# Editing an antibody Fv against a RelE/StbE family toxin

The target was a bacterial type II toxin-antitoxin system mRNA interferase toxin of the RelE/StbE family.

Target sequence: MWQVLFTEKSEQEIKSSIKKGDISEDDMRVISIWIKQVKKHGPESLGQNSNWNDHALDRQWSGHRASNYSFNGRIIYRVDGKKIIVKVVRITPDHDYS

Starting Fv, with heavy and light chains each numbered sequentially: VH: EVQLQQSGAELVRPGALVKLSCKASGFTDTRFYIHWVKQRPEQGLEWIGRIYLKNGDTIYDPKFQGKASITADTSSNTAYLQLSSLTSEDTAVYYCARFWSYTIDDLEDYWGQGTSVTVSS VL: DIQMTQSPASLSVSVGETVTITCRASENVGIGFAWYQQKQGKSPQLLVYAANMLADGVPSRFSGSGSGTQYSLKINSLQSEDFGNYYCQHESGSRPSTFGGGTKLEIK

Structure prediction before any mutation:
């Protein structure tokens, strides 16, 4: 069974973004669907649905992947065994994932 | 048990007004919409509108503006659909539903059992 | 509002056949796309959400696919319990939800 784990920073980022309104209710719905999909079917299932725009990252994010939860919203994660470690959840206007 | 329970069947005359209810029970998170969907005999599903239970915000399909009024009672977690100036075109089964949850823990779809409204002269 | 054009309107098929139902949206729908099944006299039931995710308890002979404006529901090896009506849906929470016109699936 797949586990989805959020780093302390990504958890705080989500909570802060919800309080500020930077993550909308629609966005939370999409993020929740993403979590359920990867828990149930694993991260490779994301590539079967091009709506996620799931892809490998390179350079400083080598070994990580990104999925879209909105036009500008990104989930950056890596796979470690049967665990999915979510590092970043936020709006980025470009591929700046710092 | 998480469920949406709808009020019973209505037999009404043309020109009358009817108010249908949809009680949400067993939900621990009220951050969701209750949707109303119409289905005429042997016809497809028509979305009427929805209400956000927490604050009462509504959106309607333009076809139902002036026909339908959606309200909620947050203290009882009950949504209502009021239909006015009834005609034979309003004869249908009316469903309430919660489409896919916004919470991380619940991505389930819930539908009421439907309420039959018959408009008879 | 997003308009959902579903085809075909009806199909008459035999048990064991494979069927495909299609739905075209007037604009991109993406993760907000779903499929419903409705048996006579019953409430609609979610089959597929987020374009390709099977709802809990849905047999694996059902599959959804598509992105952007074009989506399909496929039923492999049709069973007698699969006939009924099928509807595509757009749902985003912040916008009006819409259903396709439906597809009546009948056993030949």
């Amino acid at each position: 069974m797949w586990q989805v784990l959020f780093t302390e920073k990504s958890e705080q980022e989500i909570k802060s973004s919800i309080k500020k309104g930077d993550i909308s209710e629609d966005d939370m719905r999409v993020i929740s669907i993403w979590i359920k999909q990867v828990k149930k079917h694993g991260p490779e299932s994301l590539g079967q649905n091009s709506n996620w725009n799931d892809h490998a990252l390179d350079r400083q994010w080598s070994g990580h992947r990104a999925s879209n939860y909105s036009f500008n919203g990104r989930i950056i994660y890596r796979v470690d065994g049967k665990k999915i470690i979510v590092k970043v959840v936020r709006i980025t206007p470009d591929h700046d994932y710092s | 048990e998480v469920q949406l329970q709808q009020s019973g069947a209505e037999l009404v005359r043309p020109g009358a007004l009817v108010k249908l209810s949809c009680k949400a029970s067993g939900f621990t998170d009220t951050r969701f919409y209750i949707h109303w969907v119409k289905q005429r005999p042997e016809q497809g599903l028509e979305w009427i509108g929805r209400i956000y239970l927490k604050n009462g915000d509504t959106i309607y399909d333009p076809k139902f503006q002036g026909k339908a009024s959606i309200t909620a009672d947050t203290s009882s977690n009950t949504a209502y659909l009021q239909l006015s100036s009834l005609t034979s075109e309003d004869t249908a089964v009316y469903y309430c539903a919660r489409f896919w949850s916004y919470t991380i823990d619940d991505l389930e779809d819930y539908w009421g059992q439907g309420t039959s409204v018959t408009v008879s002269s | 509002d997003i308009q959902m054009t579903q085809s075909p309107a009806s199909l008459s098929v035999s048990v064991g056949e494979t069927v495909t139902i299609t739905c075209r949206a007037s604009e991109n729908v993406g993760i907000g796309f779903a499929w419903y099944q409705q048996k006579q006299g019953k409430s609609p039931q979610l089959l597929v959400y987020a374009a390709n995710m099977l709802a809990d308890g849905v047999p694996s002979r059902f599959s959804g696919s598509g992105s952007g404006t074009q989506y399909s529901l496929k039923i492999n090896s049709l069973q007698s319990e699969d006939f009924g009506n099928y509807y595509c849906q757009h749902e985003s929470g912040s916008r009006p939800s819409t259903f396709g016109g439906g597809t009546k699936l009948e056993i030949k």

All structures and binding effects described here were predicted by computation, and none should be taken as an experimental result.

## Step 1: heavy Y33R

With heavy Y33R, in CDR-H1, predicted affinity was higher. The tyrosine had made a hydrogen bond to target E25, a helical residue, and the arginine formed a salt bridge with the same carboxylate. A charged partner probably suited that acid better than a neutral hydroxyl. This design became the parent.

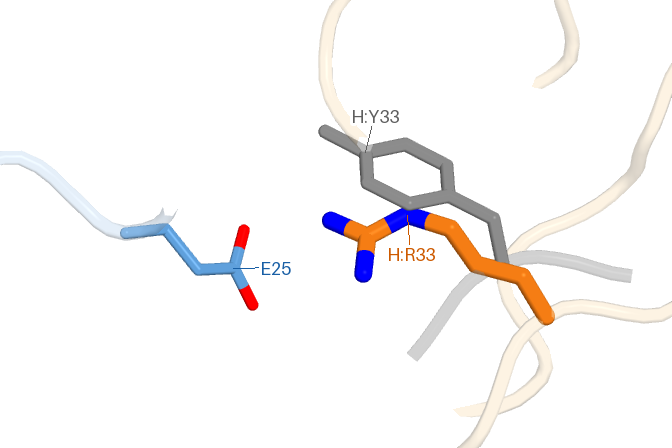
Heavy Y33R beside target E25, with the old side chain in gray, the new one in orange and the target's residues in blue. Here and below, any dashes link polar atoms that lie close in one sampled model; a bond that most other predictions lack is treated as absent in the text.

## Step 2: light M53H and G93R

Light M53H in CDR-L2, together with light G93R in CDR-L3, ranked far worse. In the parent, M53 lay against target Q37 and H41, while G93 only grazed target D26 and R29. The edited Fv could not be placed reliably on the target, so there were no new contacts to interpret. An arginine near target R29 may have been repelled, but either edit could have been responsible. Both were dropped.

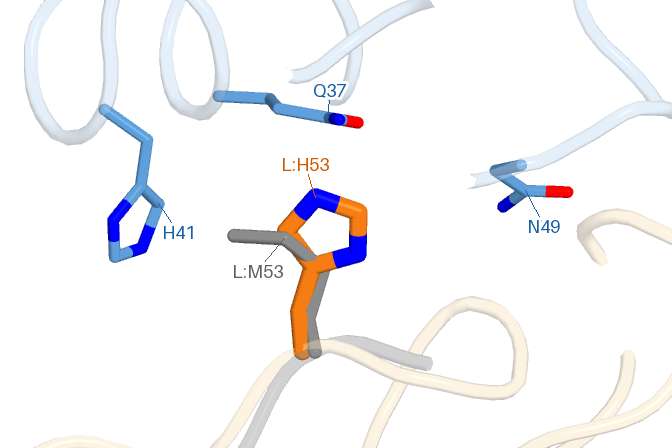
Light M53H with target Q37, H41 and N49.

## Step 3: light G93Y

Light G93Y outperformed the parent in silico. Where glycine had hardly reached the target, tyrosine rested against target E25 and R29, and the position gained a backbone hydrogen bond to target D26. Neighbouring light S92 also picked up a hydrogen bond to D26. The ring probably helped by covering the aliphatic stems of these charged side chains without adding a charge of its own. Y93 was carried forward.

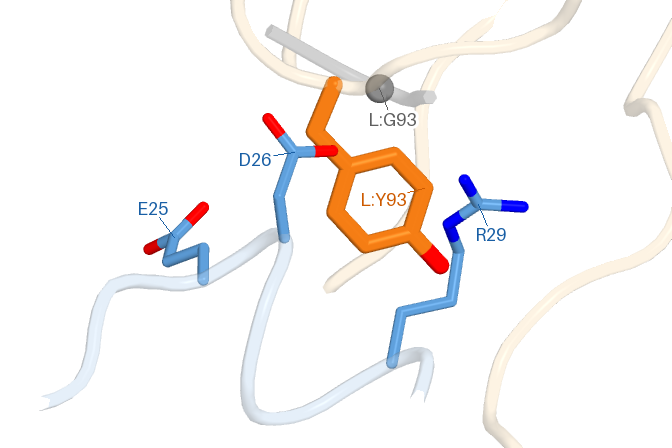
Light G93Y with target E25, D26 and R29.

## Step 4: light I31F

Light I31F, in CDR-L1, was predicted to be tolerated, with no clear gain. Isoleucine had touched target V30, I33, N51 and W52; phenylalanine kept all but I33, which light A50 now contacted. Light D56 gained a salt bridge to target K36, and light M53 lost target H41. One hydrophobic side chain appeared to serve about as well as the other, and the parent kept I31.

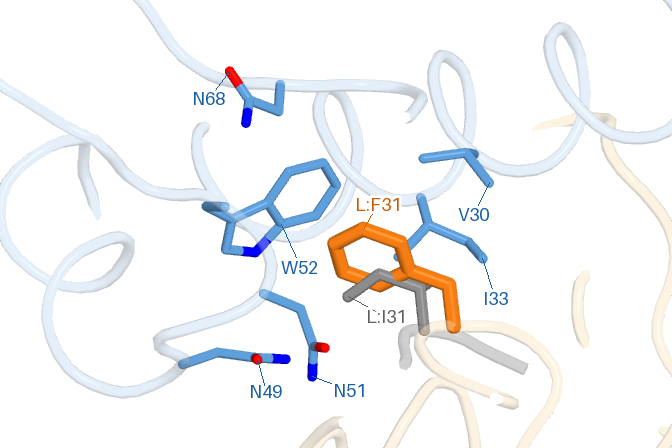
Light I31F among target V30, I33, N49, N51, W52 and N68.

## Step 5: light S92T

Predicted affinity was about the same with light S92T, in CDR-L3. The threonine lost the serine's hydrogen bond to target D26 and only skimmed D26 and R29. Meanwhile heavy Y52 gained a hydrogen bond to target E25, and heavy W100 a backbone hydrogen bond to target R29. Either these compensated or the serine's bond had mattered little. The edit was not kept.

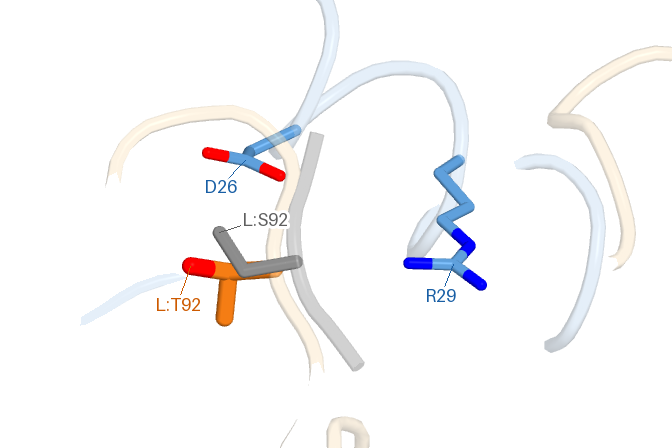
Light S92T next to target D26 and R29.

## Step 6: light G32D and A51L

Combining light G32D in CDR-L1 with light A51L in CDR-L2 gave a poorer predicted binder. Both original residues had made only marginal contact. D32 formed a salt bridge with target R29, but light E91 lost its own, so the arginine merely changed partners. L51 leaned on target N49, while the hydrogen bonds from light framework residues G66 and S67 to target N51 and S50 disappeared.

The leucine's bulk may have pushed that stretch away, although the edits were not tested separately. New heavy-chain contacts with target E25 did not rescue the pair, and the parent stood.

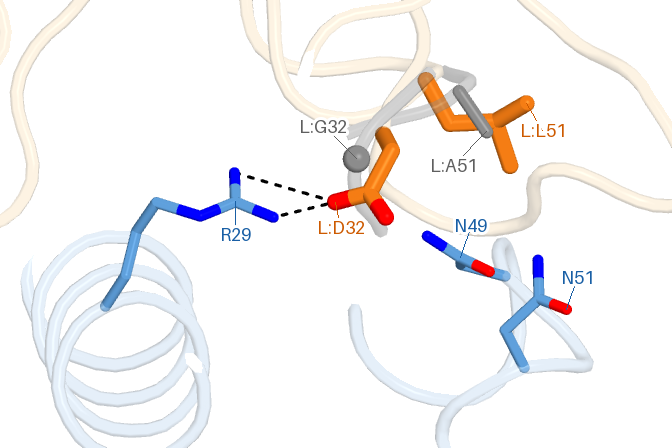
Light A51L and G32D with target R29, N49 and N51.

## Step 7: heavy L107F, light G32F and light E91D

Heavy L107F, light G32F and light E91D were together predicted to be advantageous. In CDR-H3, L107 had contacted only target K36, whereas F107 spread across S32, I33 and K36. Light F32 filled the space beside target D26, R29 and V30 that glycine had left largely empty. In CDR-L3, D91 preserved the glutamate's salt bridge and backbone hydrogen bond to target R29.

Heavy Y52 and W100 gained hydrogen bonds to target E25 and R29, and light S92 lost its bond to D26. Broader aromatic coverage of the helix was a plausible explanation, but no single edit could be credited. All three entered the parent.

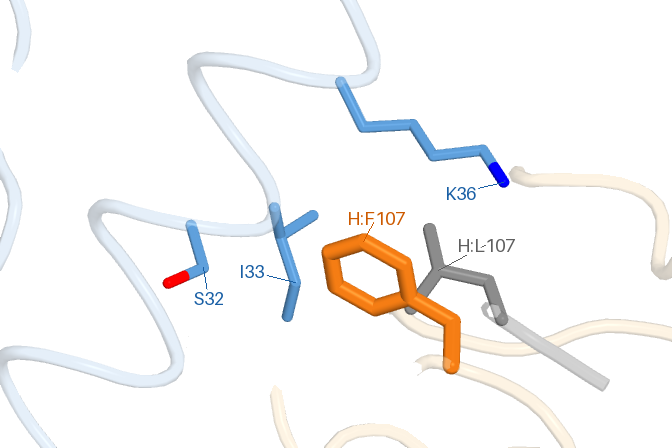
Heavy L107F with target S32, I33 and K36.

## Step 8: light I31T and S92G

The design carrying light I31T and S92G underperformed in silico by a large margin. T31 retained target N51 and W52 but no longer reached V30, and position 92 remained peripheral. Backbone hydrogen bonds from light A50 to target N49 and from light G66 to target N51 were lost, while light G30 and G68 bonded to N51 instead.

This suggested that the light chain had settled less favorably against that segment. Glycine might also have loosened CDR-L3, so the cause remained uncertain. Neither edit was retained.

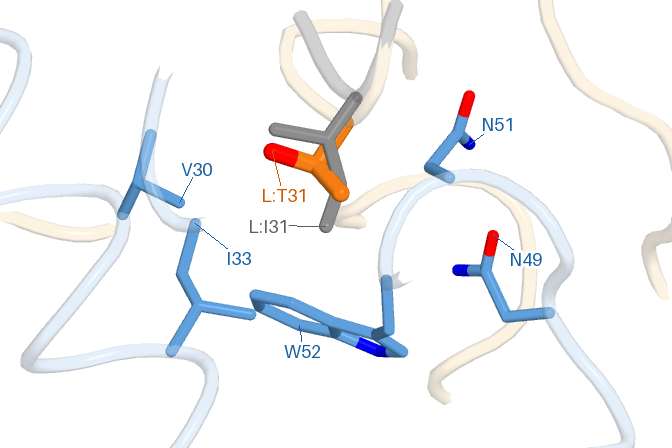
Light I31T among target V30, I33, N49, N51 and W52.

## Step 9: heavy D105G and light I31F

Heavy D105G, in CDR-H3, paired with light I31F made a better predicted binder. Neither residue at heavy 105 contacted the target consistently, and F31 touched the same target V30, N51 and W52 as isoleucine had. Heavy Y102 gained a hydrogen bond to target E25, while light D56 lost its salt bridge to target K40.

The contacts did not explain the gain well. Since I31F had been neutral on an earlier parent, an indirect effect of glycine on the loop was possible, but unproven. Both edits were carried forward.

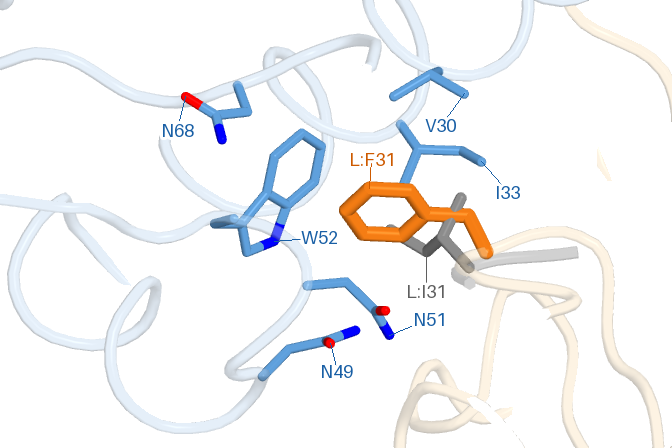
Light I31F with target V30, I33, N49, N51, W52 and N68.

## Step 10: light D91E

Reverting light 91 with D91E left the ranking essentially unchanged. Glutamate made the same salt bridge and backbone hydrogen bond to target R29, although light F32 lost contact with that arginine. Either acid apparently sufficed, which suggested that the gain in step 7 had owed more to the phenylalanines. The parent kept D91.

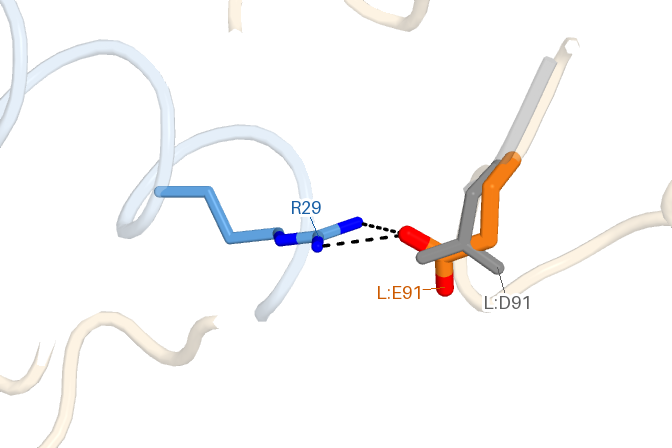
Light D91E beside target R29.

## Step 11: light F31Q and Y93G

Light F31Q and Y93G were jointly predicted to be tolerated. Q31 gave up target V30, stayed against N51 and W52, and added a hydrogen bond to N49. G93 kept the backbone hydrogen bond to target D26 but lost the ring's contacts with E25, D26 and R29.

Heavy W100 and Y102 lost interactions with target R29 and E25, while light G30, M53 and D56 gained ones with target N51, H41 and K40. These gains may have balanced the losses; in any case, neither ring was indispensable in this combination. The parent was unchanged.

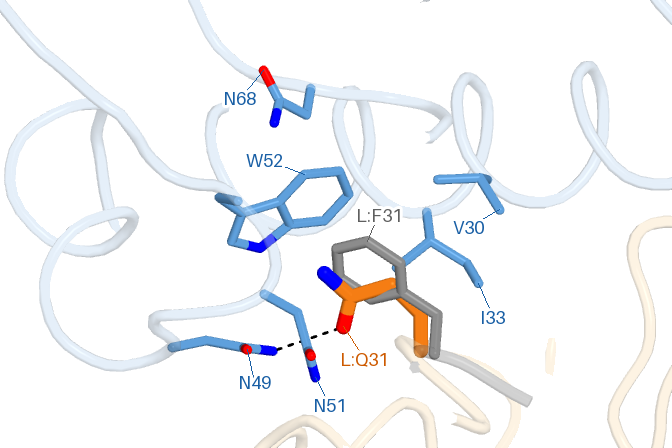
Light F31Q among target V30, I33, N49, N51, W52 and N68.

## Step 12: light F31Y

Light F31Y lowered predicted affinity. The tyrosine kept the phenylalanine's contacts, reached target N49 as well, and hydrogen-bonded to the backbone of target N51 and W52. However, light A50 and N52 both lost their hydrogen bonds to N49. The added hydroxyl seemed to win its bonds at the expense of the existing CDR-L2 arrangement, and F31 stayed.

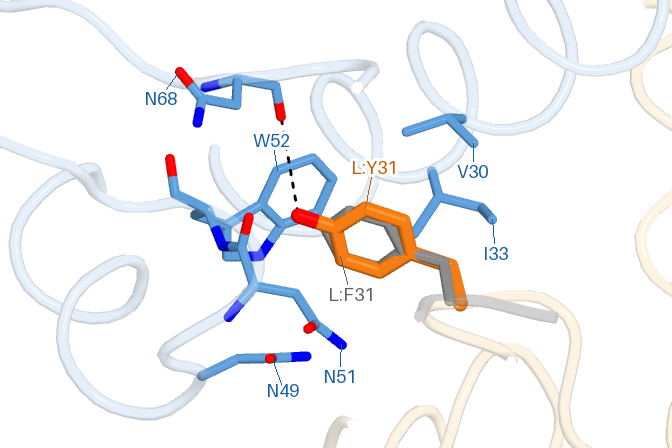
Light F31Y among target V30, I33, N49, N51, W52 and N68.

## Step 13: light Y93K

Light Y93K ranked worse than the parent. Lysine reproduced the tyrosine's contacts with target E25, D26 and R29, including the backbone hydrogen bond, but brought a positive charge close to R29. Heavy Y52 also lost its hydrogen bond to target E25. Repulsion was the likeliest explanation despite the nearby acids, and it would also fit the arginine tried here in step 2. Y93 was retained.

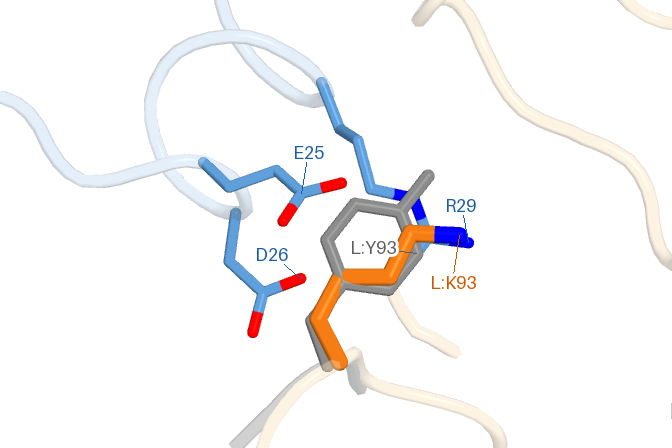
Light Y93K with target E25, D26 and R29.

## Step 14: light Y49E and N52G

Light Y49E in the framework, combined with light N52G in CDR-L2, was predicted to be damaging. E49 turned a glancing contact with target K36 into a salt bridge, and light D56 regained target K40. G52, however, lost the asparagine's hydrogen bond and close contact with target N49, a loop residue. Heavy Y52, W100 and Y102 also lost hydrogen bonds to target E25 or R29.

The new charge pairs apparently could not make up for these losses, though the blame could not be divided between the edits. Both were discarded.

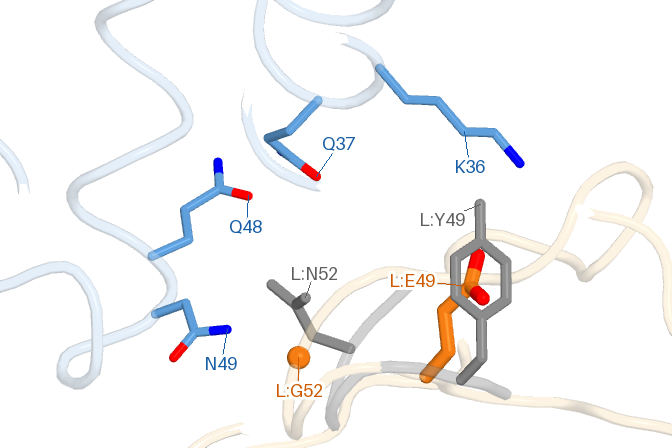
Light N52G and Y49E with target K36, Q37, Q48 and N49.

## Step 15: heavy R31S and light F31I

Heavy R31S, in CDR-H1, with light F31I performed on a par with the parent in silico. Heavy 31 made no persistent target contact in either form, and light I31 met the same target V30, N51 and W52 as phenylalanine. Small changes around heavy W100, heavy Y102 and light D56 appeared to cancel out. The result supported the view that light 31 accepted either hydrophobic residue, and the parent remained as it was.

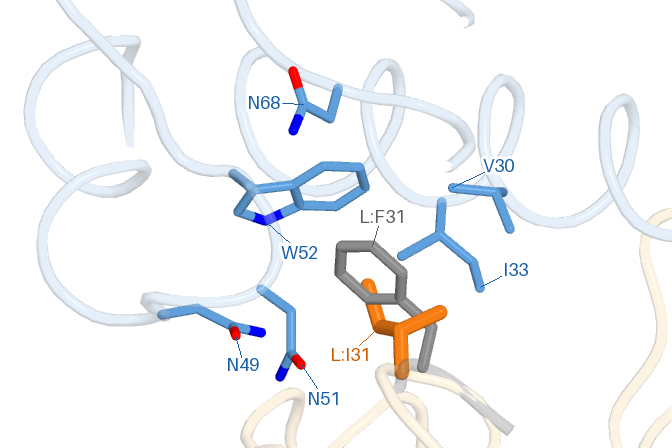
Light F31I among target V30, I33, N49, N51, W52 and N68.

## Step 16: light F32R

Predicted affinity was far lower with light F32R. The phenylalanine had lain across target D26, R29 and V30, whereas the arginine found no stable contact, even with D26. Heavy Y102 also lost its hydrogen bond to target E25. The edit probably both emptied a well-filled site and introduced a charge that target R29 would repel. F32 stayed in the parent.

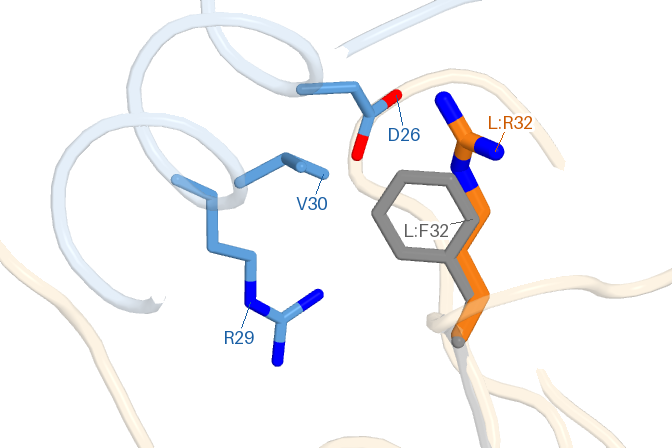
Light F32R with target D26, R29 and V30.

## Step 17: heavy D29I and S101E

Heavy D29I in CDR-H1 and heavy S101E in CDR-H3 together ranked better. Neither new side chain engaged the target consistently; D29 had not done so either, and S101 had only brushed target R29. Elsewhere, heavy K54 gained a salt bridge to target E25, and light D56 gained salt bridges to target K36 and K40. Heavy W100 lost target I33, and heavy Y102 its hydrogen bond to E25.

Any benefit was presumably indirect, through loop shape or overall electrostatics, and could not be assigned to one edit. Both were adopted.

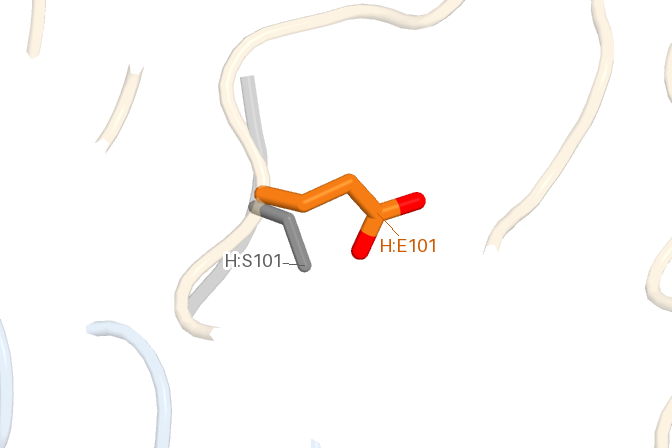
Heavy S101E, with no target residue near enough to be drawn.

## Step 18: heavy F107Y

Heavy F107Y produced a poorer predicted binder. Phenylalanine had covered target S32, I33 and K36, but tyrosine retained only K36. Heavy W100 recovered target I33, while the salt bridges from heavy K54 to target E25 and from light D56 to target K36 were lost, as was light F32's contact with target R29. The hydroxyl may have been hard to accommodate against the helix, shifting the ring. F107 was kept.

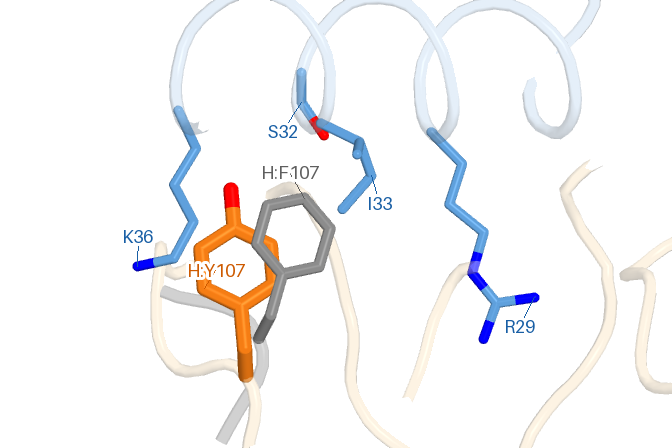
Heavy F107Y with target R29, S32, I33 and K36.

## The final design

The best design was the one from step 17, which ranked far better than the start and had a confidently predicted interface. It carried heavy D29I, Y33R, S101E, D105G and L107F, and light I31F, G32F, E91D and G93Y.

Final sequences: VH: EVQLQQSGAELVRPGALVKLSCKASGFTITRFRIHWVKQRPEQGLEWIGRIYLKNGDTIYDPKFQGKASITADTSSNTAYLQLSSLTSEDTAVYYCARFWEYTIGDFEDYWGQGTSVTVSS VL: DIQMTQSPASLSVSVGETVTITCRASENVGFFFAWYQQKQGKSPQLLVYAANMLADGVPSRFSGSGSGTQYSLKINSLQSEDFGNYYCQHDSYSRPSTFGGGTKLEIK

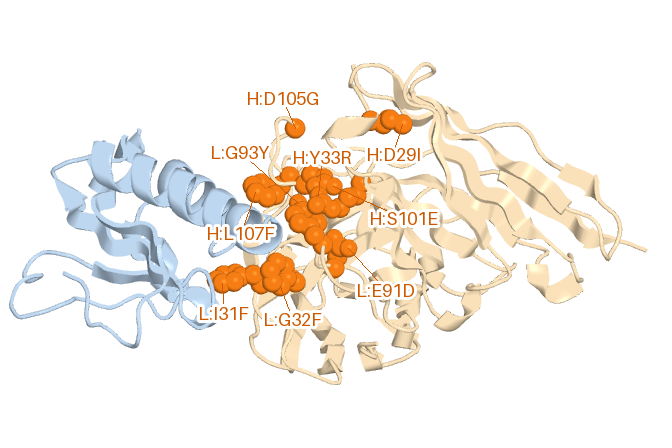
The whole final complex, with the target in pale blue, the binder in pale orange and side chains that differ from the start as orange spheres.

## What the target wanted from a binder

Along the target helix from E25 to K40, the predictions favored matched charges around uncharged rings. Heavy R33 and K54 paired with target E25, and light D56 with target K36 and K40. Either acid at light 91 served target R29, while light S94 hydrogen-bonded to target D26. Phenylalanine suited light 32, over target D26, R29 and V30, and heavy 107, over target S32, I33 and K36. Tyrosine helped at light 93, although it was dispensable in one combination.

At target N49 to W52, the predictions favored preserving the hydrogen bonds from light A50, N52, G66 and S67, with phenylalanine or isoleucine at light 31. Glutamine there was tolerated alongside a second edit.

They disfavored positive side chains at light 32 or 93, close to target R29, and tyrosine in place of phenylalanine at light 31 or heavy 107. Designs that gained a salt bridge or hydrogen bond while losing established bonds to target N49, S50 or N51 consistently ranked worse.